User: The site on this DUF5615 domain-containing protein is a helical surface where alanine, leucine and valine lie among charged side chains. How can a nanobody cover the greasy parts while satisfying the charges around them?

Target: MRDPFLIDECLSPDLVALAHARGYDASHVVFRGLTGTADRDLLPIIRHEGFVFVTNNAKDFLKLYARENIHAGLVIIVPGGIPAEVQVRLFAAVLDEVEAMADLVNRIVEVFSDGSVEIRDWPME

Starting nanobody: QLQLVESGGGLVQAGGSMRLSCAASRNILVYFMGWHRQAPGKQRELVAKIIFLIITYADSVKGRFTISRDNTKNTVYLQMNSLKVEDTAVYYCAAEYASTGELYWGQGTQVTVSS

Backbone model:
């Protein structure tokens, strides 16, 4: 997989550093000057730039992505309120699982507090 | 297999300085790098860790020790200033793979601080 990542505002910028160390292009909502942008207003930017979006806000983004005909993929870090080091460890587990895949088109990737990773189609159709 | 080799240890008087180096056999970009130490009769303890933008120090060494890395040389450093007798220990380089937590250790280098 070679698609770029966009890291949600509430997640650590260290996730960008990890993605770069693993050979991916990546950025952060804050680095892109998108601080405070409403979730639904991020979607057109994500779609246009071909980002795989990374968030801990499953509720809002699963709902938004349910309406997408095609998307490059969504990564959900399921535990909230975790330290940056733990975020980096969980995102590293995601990268281990997805790096051999061609793409994440119309898939979501969920990583849980125990480091387990689940990949499934979204929307379900 | 990742191999780690420490150097730079030895005997130093209290108040002195010493720099430890840890040479890695492979690219260290994707590893969390750190220094631990073990004094006689004590458990091994974290001294310093560098995780991308995050640097952590044990309270006992803050302001005296500095961890750094040179990714082009696959080398991690520990600059130790204002050394105290209680800093006497075997110092170990460690590398940790973030997703699995798998640890790789060097053989260690002795640091002895004389009064």
């Amino acid at each position: 997989m070679r698609d770029p990542f966009l890291i949600d505002e509430c997640l650590s910028p260290d996730l960008v550093a990890l993605a770069h160390a693993r050979g991916y292009d990546a950025s952060h909502v804050v680095f892109r000057g998108l601080t405070g942008t409403a979730d639904r207003d991020l979607l057109p930017i994500i779609r246009h730039e071909g980002f795989v979006f990374v968030t801990n806000n499953a509720k809002d983004f699963l709902k938004l992505y349910a309406r997408e005909n095609i998307h490059a993929g969504l990564v959900i870090i399921v535990p909230g309120g975790i330290p940056a080091e733990v975020q980096v460890r969980l995102f590293a587990a995601v990268l281990d699982e997805v790096e051999a895949m061609a793409d994440l088109v119309n898939r979501i990737v969920e990583v849980f507090s125990d480091g387990s990773v689940e990949i499934r189609d979204w929307p379900m159709e | 297999q990742l191999q780690l080799v420490e150097s730079g240890g030895g005997l130093v008087q209290a108040g002195g300085s010493m720099r430890l180096s840890c040479a890695a056999s492979r690219n260290i970009l994707v590893y969390f790098m750190g220094w631990h130490r073990q004094a006689p009769g004590k458990q091994r303890e974290l001294v310093a860790k560098i995780i991308f933008l995050i640097i952590t120090y044990a309270d006992s060494v803050k302001g005296r020790f500095t961890i750094s890395r040179d990714n082009t040389k696959n080398t991690v450093y520990l600059q130790m200033n204002s050394l105290k007798v209680e800093d006497t220990a075997v110092y170990y380089c460690a590398a940790e793979y973030a997703s699995t937590g798998e640890l790789y250790w060097g053989q260690g280098t002795q640091v002895t601080v004389s009064s």

Reply: Comparing each variant with the current lead, the best design so far, offers clues. All structures and outcomes here are computed predictions, with nothing measured. Mutations are always in the binder, and numbering runs sequentially along each chain rather than by an antibody scheme.

User: What happens with valine 30 to proline plus leucine 53 to arginine?

Reply: Val30 in CDR1 rests against target Ala21 and Arg22, while Leu53 in CDR2 touches target Asp14 and hydrogen-bonds to it through the backbone. The pair is predicted to be strongly deleterious. No reliable pose emerges; proline may distort its loop, but either mutation could be responsible.

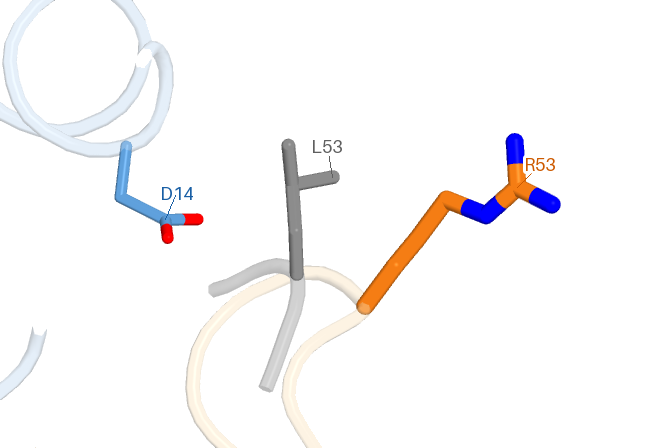
Leucine 53 to arginine, overlaid on the earlier pose, with the old side chain gray, the new one orange and target Asp14 blue. Here and below, any dashes link polar atoms that lie close in one sampled model; a bond that most other predictions lack is treated as absent in the text.

User: And tyrosine 97 to histidine with serine 99 to tryptophan?

Reply: Both CDR3 residues hydrogen-bond to target Asp96, and Ser99 also lies against target Ala92 and Ala93. This is a far poorer predicted binder, with no dependable placement. Tryptophan may be too bulky so near the helix, though its effect is not isolated.

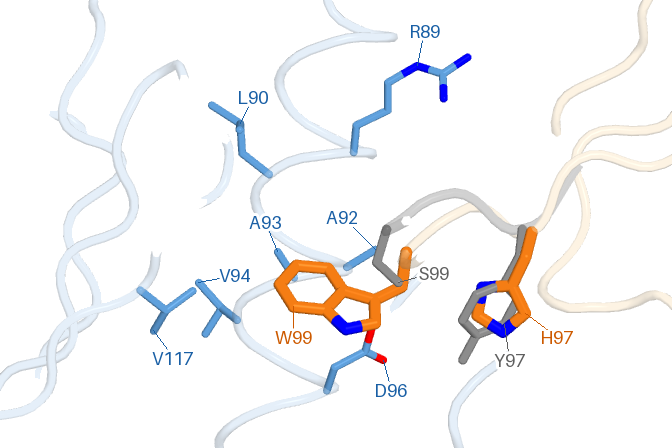
Serine 99 to tryptophan and tyrosine 97 to histidine, overlaid on the earlier pose near target Ala92, Ala93 and Asp96.

User: What about leucine 29 to methionine?

Reply: Leu29 in CDR1 contacts target Ala21. The mutation is predicted to be deleterious. The pose is too uncertain to show why this conservative swap hurts.

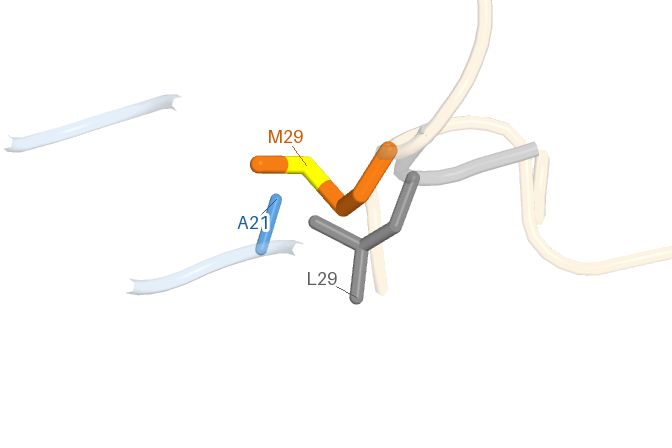
Leucine 29 to methionine beside target Ala21.

User: How does isoleucine 51 to leucine fare?

Reply: Ile51 in CDR2 leans on target Glu85. The variant is a better predicted binder and becomes the current lead. Leu51 only grazes target Val88, but binder Phe52 now reaches target Asp14, and binder Ile54 reaches target Glu85 and Val88. Moving the side chain's branch point probably lets these neighbours settle closer.

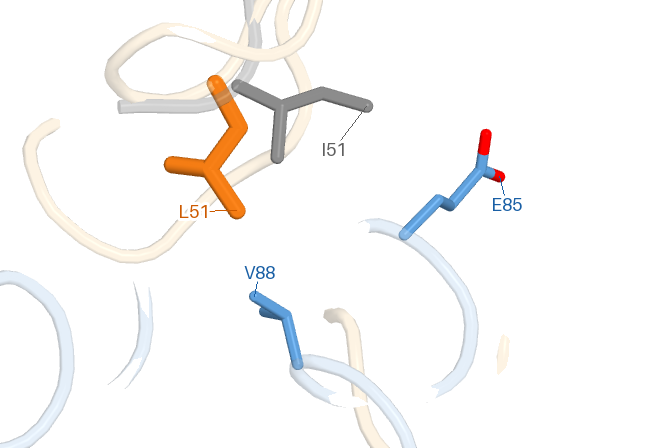
Isoleucine 51 to leucine near target Glu85 and Val88.

User: What of leucine 53 to asparagine with alanine 98 to valine?

Reply: Leu53 has its backbone hydrogen bond to target Asp14; Ala98 in CDR3 touches target Arg89 and bonds to it through the backbone. The pair is predicted to be beneficial, and both are carried forward. Asn53 keeps the Asp14 bond, while Val98 nestles against target Val88, Arg89 and Ala92. Binder Val30 loses target Ala21, and binder Tyr97 loses hydrogen bonds to target Arg22 and Asp96. Added nonpolar burial may outweigh these losses, but neither mutation can take sole credit.

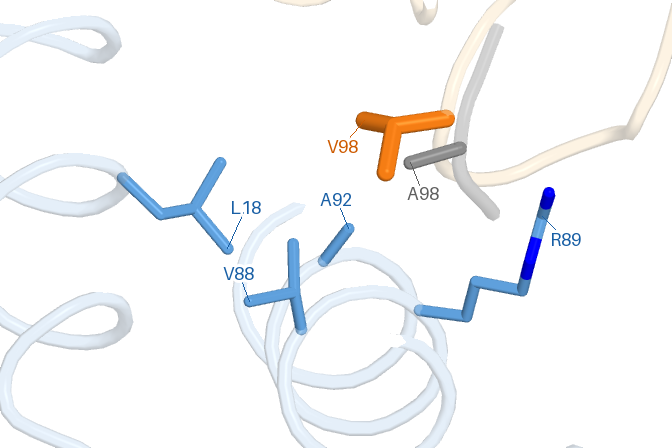
Alanine 98 to valine among target Leu18, Val88, Arg89 and Ala92.

User: And leucine 29 to aspartate?

Reply: Leu29 still sits against target Ala21. The result is a poorer predicted binder. Asp29 scarcely reaches that alanine, whose methyl group presumably offers a carboxylate nothing to replace the lost packing.

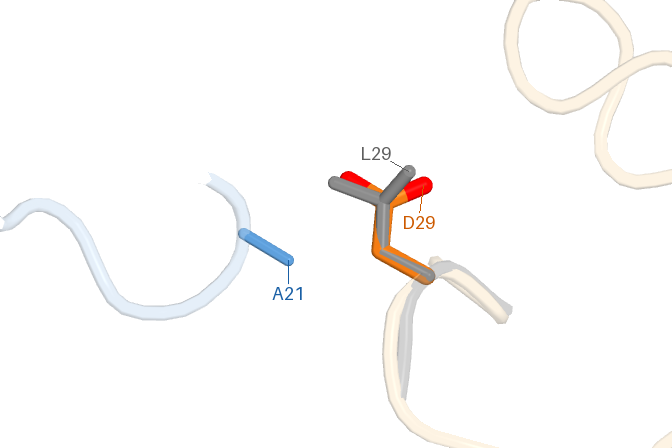
Leucine 29 to aspartate beside target Ala21.

User: What does phenylalanine 32 to histidine do?

Reply: Phe32 in CDR1 lies across target Glu85 and Arg89. The mutation is predicted to be strongly deleterious, leaving no trustworthy pose. A smaller, more polar ring may cover the aliphatic stems of those residues poorly.

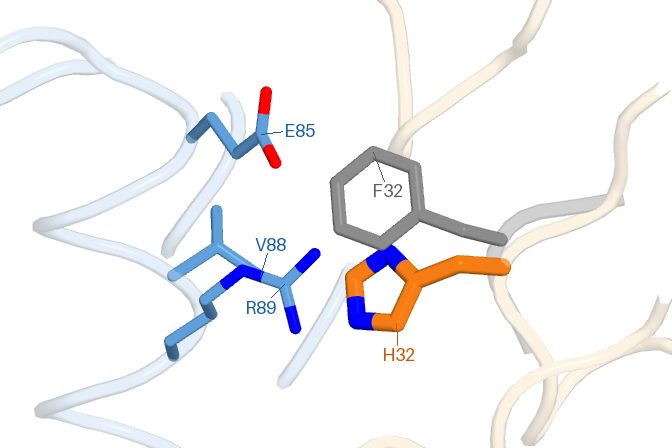
Phenylalanine 32 to histidine, overlaid on the earlier pose near target Glu85, Val88 and Arg89.

User: How about lysine 49 to asparagine with tyrosine 97 to aspartate?

Reply: Lys49 in CDR2 forms a salt bridge with target Glu85, close to the like charge of target Arg89. Tyr97 now just brushes target Asp96. Predicted binding is much poorer, and the placement is unclear. Removing the bridge and bringing an acid near target Asp96 could both contribute.

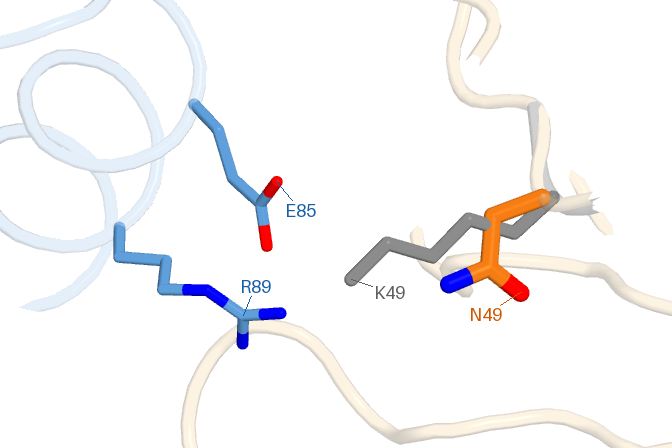
Lysine 49 to asparagine, overlaid on the earlier pose near target Glu85 and Arg89.

User: And isoleucine 54 to valine with tyrosine 97 to arginine?

Reply: Ile54 in CDR2 contacts target Asp14, Ala84, Glu85 and Val88, while Tyr97 skims target Asp96. This trial gives a far poorer predicted binder. Val54 misses Val88, binder Phe52 loses Asp14, and Arg97 approaches target Arg22. Thinner packing and charge repulsion are both plausible causes.

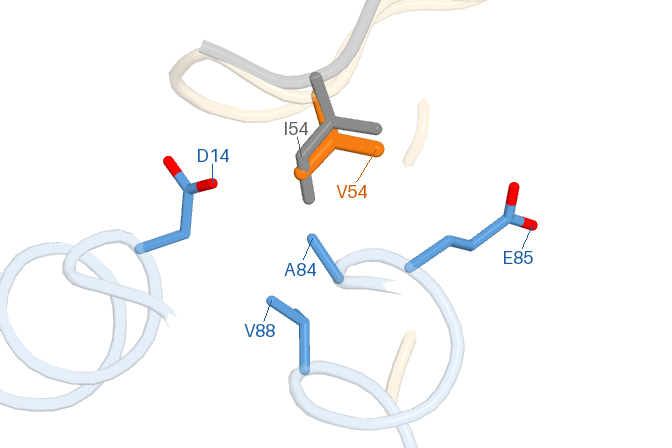
Isoleucine 54 to valine among target Asp14, Ala84, Glu85 and Val88.

User: What happens with leucine 29 to lysine plus glutamate 96 to aspartate?

Reply: Leu29 touches target Ala21, and binder Glu96 in CDR3 forms a salt bridge with target Arg89. The pair is predicted to be beneficial, and both join the current lead. Lys29 hardly meets Ala21, binder Asp96 keeps the bridge, and binder Val98 gains a backbone hydrogen bond to Arg89. The shorter acid may draw CDR3 closer, although lysine could also contribute.

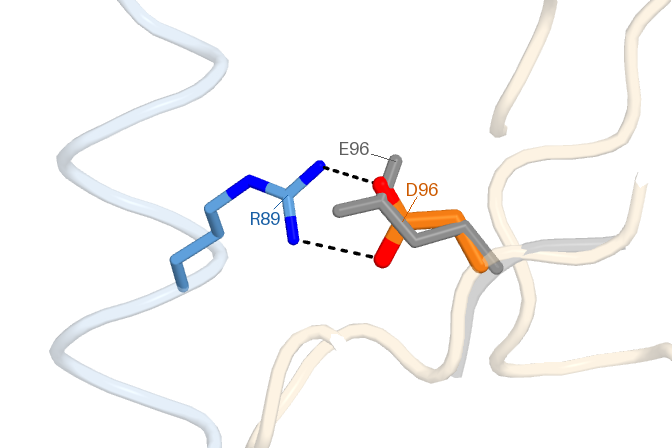
Glutamate 96 to aspartate beside target Arg89.

User: What about phenylalanine 52 to threonine?

Reply: Phe52 in CDR2 covers target Asp14, Ala17, Leu18 and Ala21. The mutation is predicted to be strongly deleterious. No pose is convincing, but threonine is probably too small and polar for this largely hydrophobic patch.

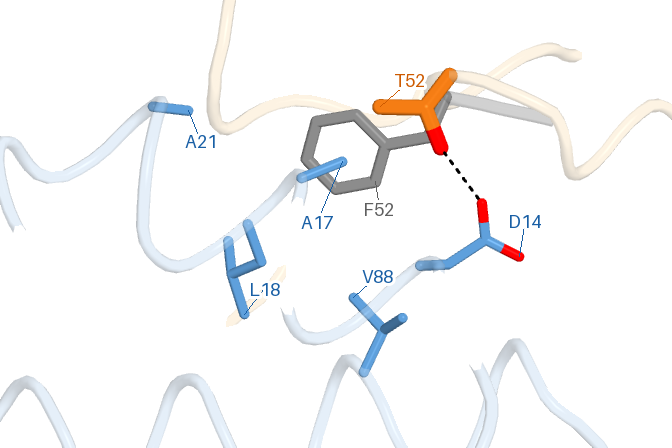
Phenylalanine 52 to threonine near target Asp14, Ala17, Leu18 and Ala21.

User: And serine 99 to lysine?

Reply: Ser99 touches target Ala92 and hydrogen-bonds to target Asp96. The variant is a much poorer predicted binder. Lys99 makes a salt bridge with that aspartate, yet binder Val98 loses Ala92. The long side chain may displace the loop, costing more than the charge pair returns.

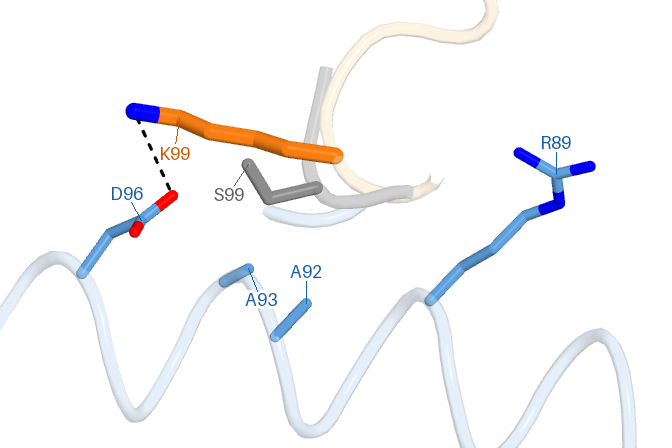
Serine 99 to lysine near target Ala92, Ala93 and Asp96.

User: How does phenylalanine 52 to tyrosine with isoleucine 54 to glutamine fare?

Reply: Phe52 occupies the patch around target Leu18, and Ile54 meets target Asp14, Ala84 and Glu85. Together the mutations are predicted to be highly deleterious, with no reliable pose. Both add polar groups that may be costly to bury.

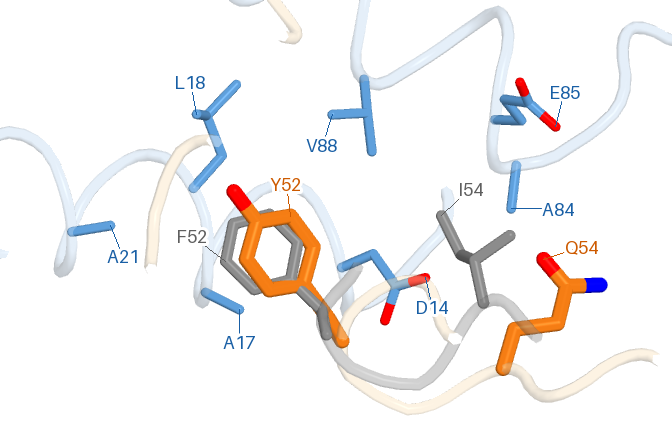
Phenylalanine 52 to tyrosine and isoleucine 54 to glutamine near target Asp14, Leu18, Ala84 and Glu85.

User: What of lysine 49 to tyrosine with valine 98 to methionine?

Reply: Lys49 pairs with target Glu85, while Val98 fits against target Val88, Arg89 and Ala92. This is a far poorer predicted binder whose contacts are uncertain. Tyrosine cannot supply the positive charge, and methionine may overfill valine's space.

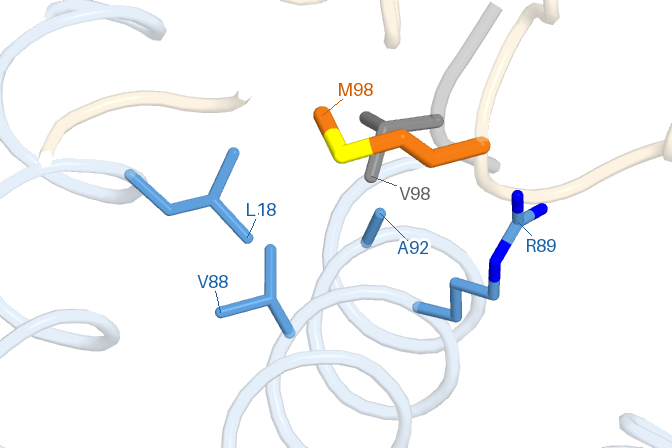
Valine 98 to methionine among target Leu18, Val88, Arg89 and Ala92.

User: And aspartate 96 to glutamine with valine 98 to tyrosine?

Reply: Both residues engage target Arg89, binder Asp96 by charge and Val98 by packing and a backbone bond. The pair is predicted to be strongly deleterious. The pose is unresolved, so a lost salt bridge and crowding by the ring remain inferences.

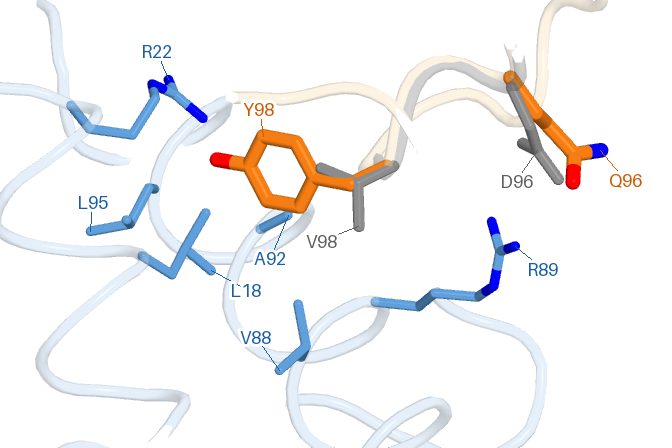
Valine 98 to tyrosine and aspartate 96 to glutamine, overlaid on the earlier pose near target Val88, Arg89 and Ala92.

User: What about leucine 51 to isoleucine with asparagine 53 to arginine?

Reply: Leu51 grazes target Val88, and Asn53 bonds through its backbone to target Asp14. Predicted binding is far poorer. Arg53 forms a salt bridge with Asp14 and Ile51 regains target Glu85, which binder Ile54 loses. Undoing the earlier favorable mutation at 51 probably explains part of the drop.

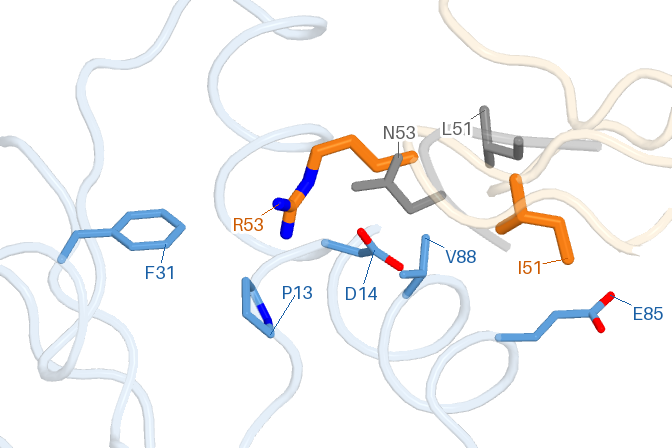
Asparagine 53 to arginine and leucine 51 to isoleucine near target Asp14, Glu85 and Val88.

User: How about isoleucine 54 to glutamine with glycine 101 to alanine?

Reply: Ile54 lies against target Asp14, Ala84 and Glu85; Gly101 in CDR3 only brushes target Arg89. The variant is a much poorer predicted binder. Gln54 hydrogen-bonds to Asp14 and the Glu85 backbone, binder Asn53 adds a bond to Asp14, and Ala101 stays marginal. Binder Val98, however, stops packing against Arg89. The new bonds may not repay that loss and the cost of shedding water.

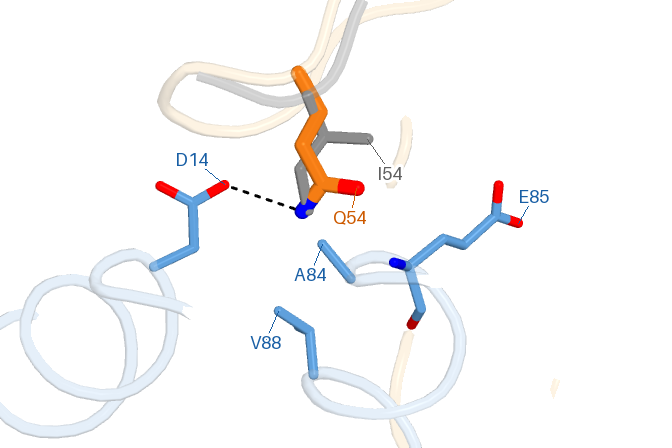
Isoleucine 54 to glutamine among target Asp14, Ala84, Glu85 and Val88.

User: And serine 99 to valine?

Reply: Ser99 contacts target Ala92 and hydrogen-bonds to target Asp96. The mutation is predicted to be deleterious. Val99 touches both but makes no hydrogen bond, and binder Val98 loses its packing against target Val88, Arg89 and Ala92. As with lysine, extra bulk seems to unseat the neighbour.

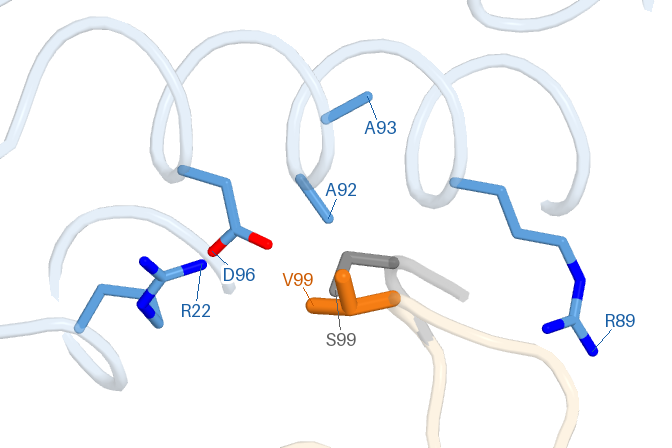
Serine 99 to valine near target Arg89, Ala92 and Asp96.

User: Which design ranks highest, and what does this target want?

Reply: The current lead, a far better predicted binder than the start, carries Lys29, Leu51, Asn53, Asp96 and Val98.

Its sequence: QLQLVESGGGLVQAGGSMRLSCAASRNIKVYFMGWHRQAPGKQRELVAKILFNIITYADSVKGRFTISRDNTKNTVYLQMNSLKVEDTAVYYCAADYVSTGELYWGQGTQVTVSS

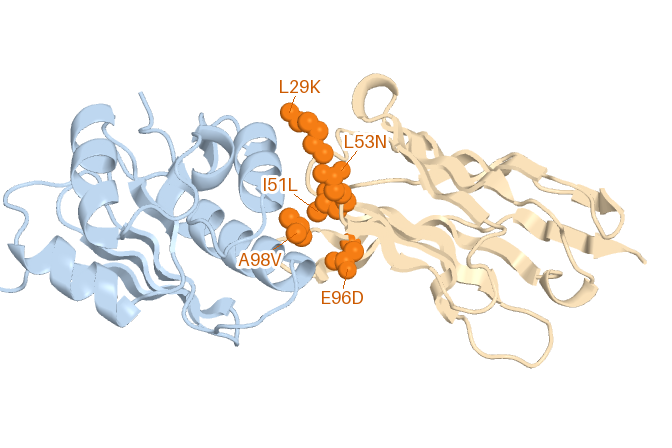
The whole final complex, with the target pale blue, the binder pale orange and side chains that differ from the start as orange spheres.

The predictions favor closely fitted hydrophobic side chains: binder Phe52 over target Ala17, Leu18 and Ala21, Phe32 across target Glu85 and Arg89, Ile54 by target Ala84, and Val98 against target Val88 and Ala92. Binder Leu51 appears to help by positioning its neighbours.

Around these, they favor binder Lys49 opposite target Glu85, an acid at binder position 96 opposite target Arg89, a backbone hydrogen bond from binder position 53 to target Asp14, and the small binder Ser99 facing target Asp96. Several of these preferences rest on paired mutations and are less certain.

They disfavor smaller or more polar replacements at binder positions 32, 52 and 54, loss of either salt bridge, and bulk at 99. A new charge pair or hydrogen bond is not expected to help when it disturbs the packing nearby.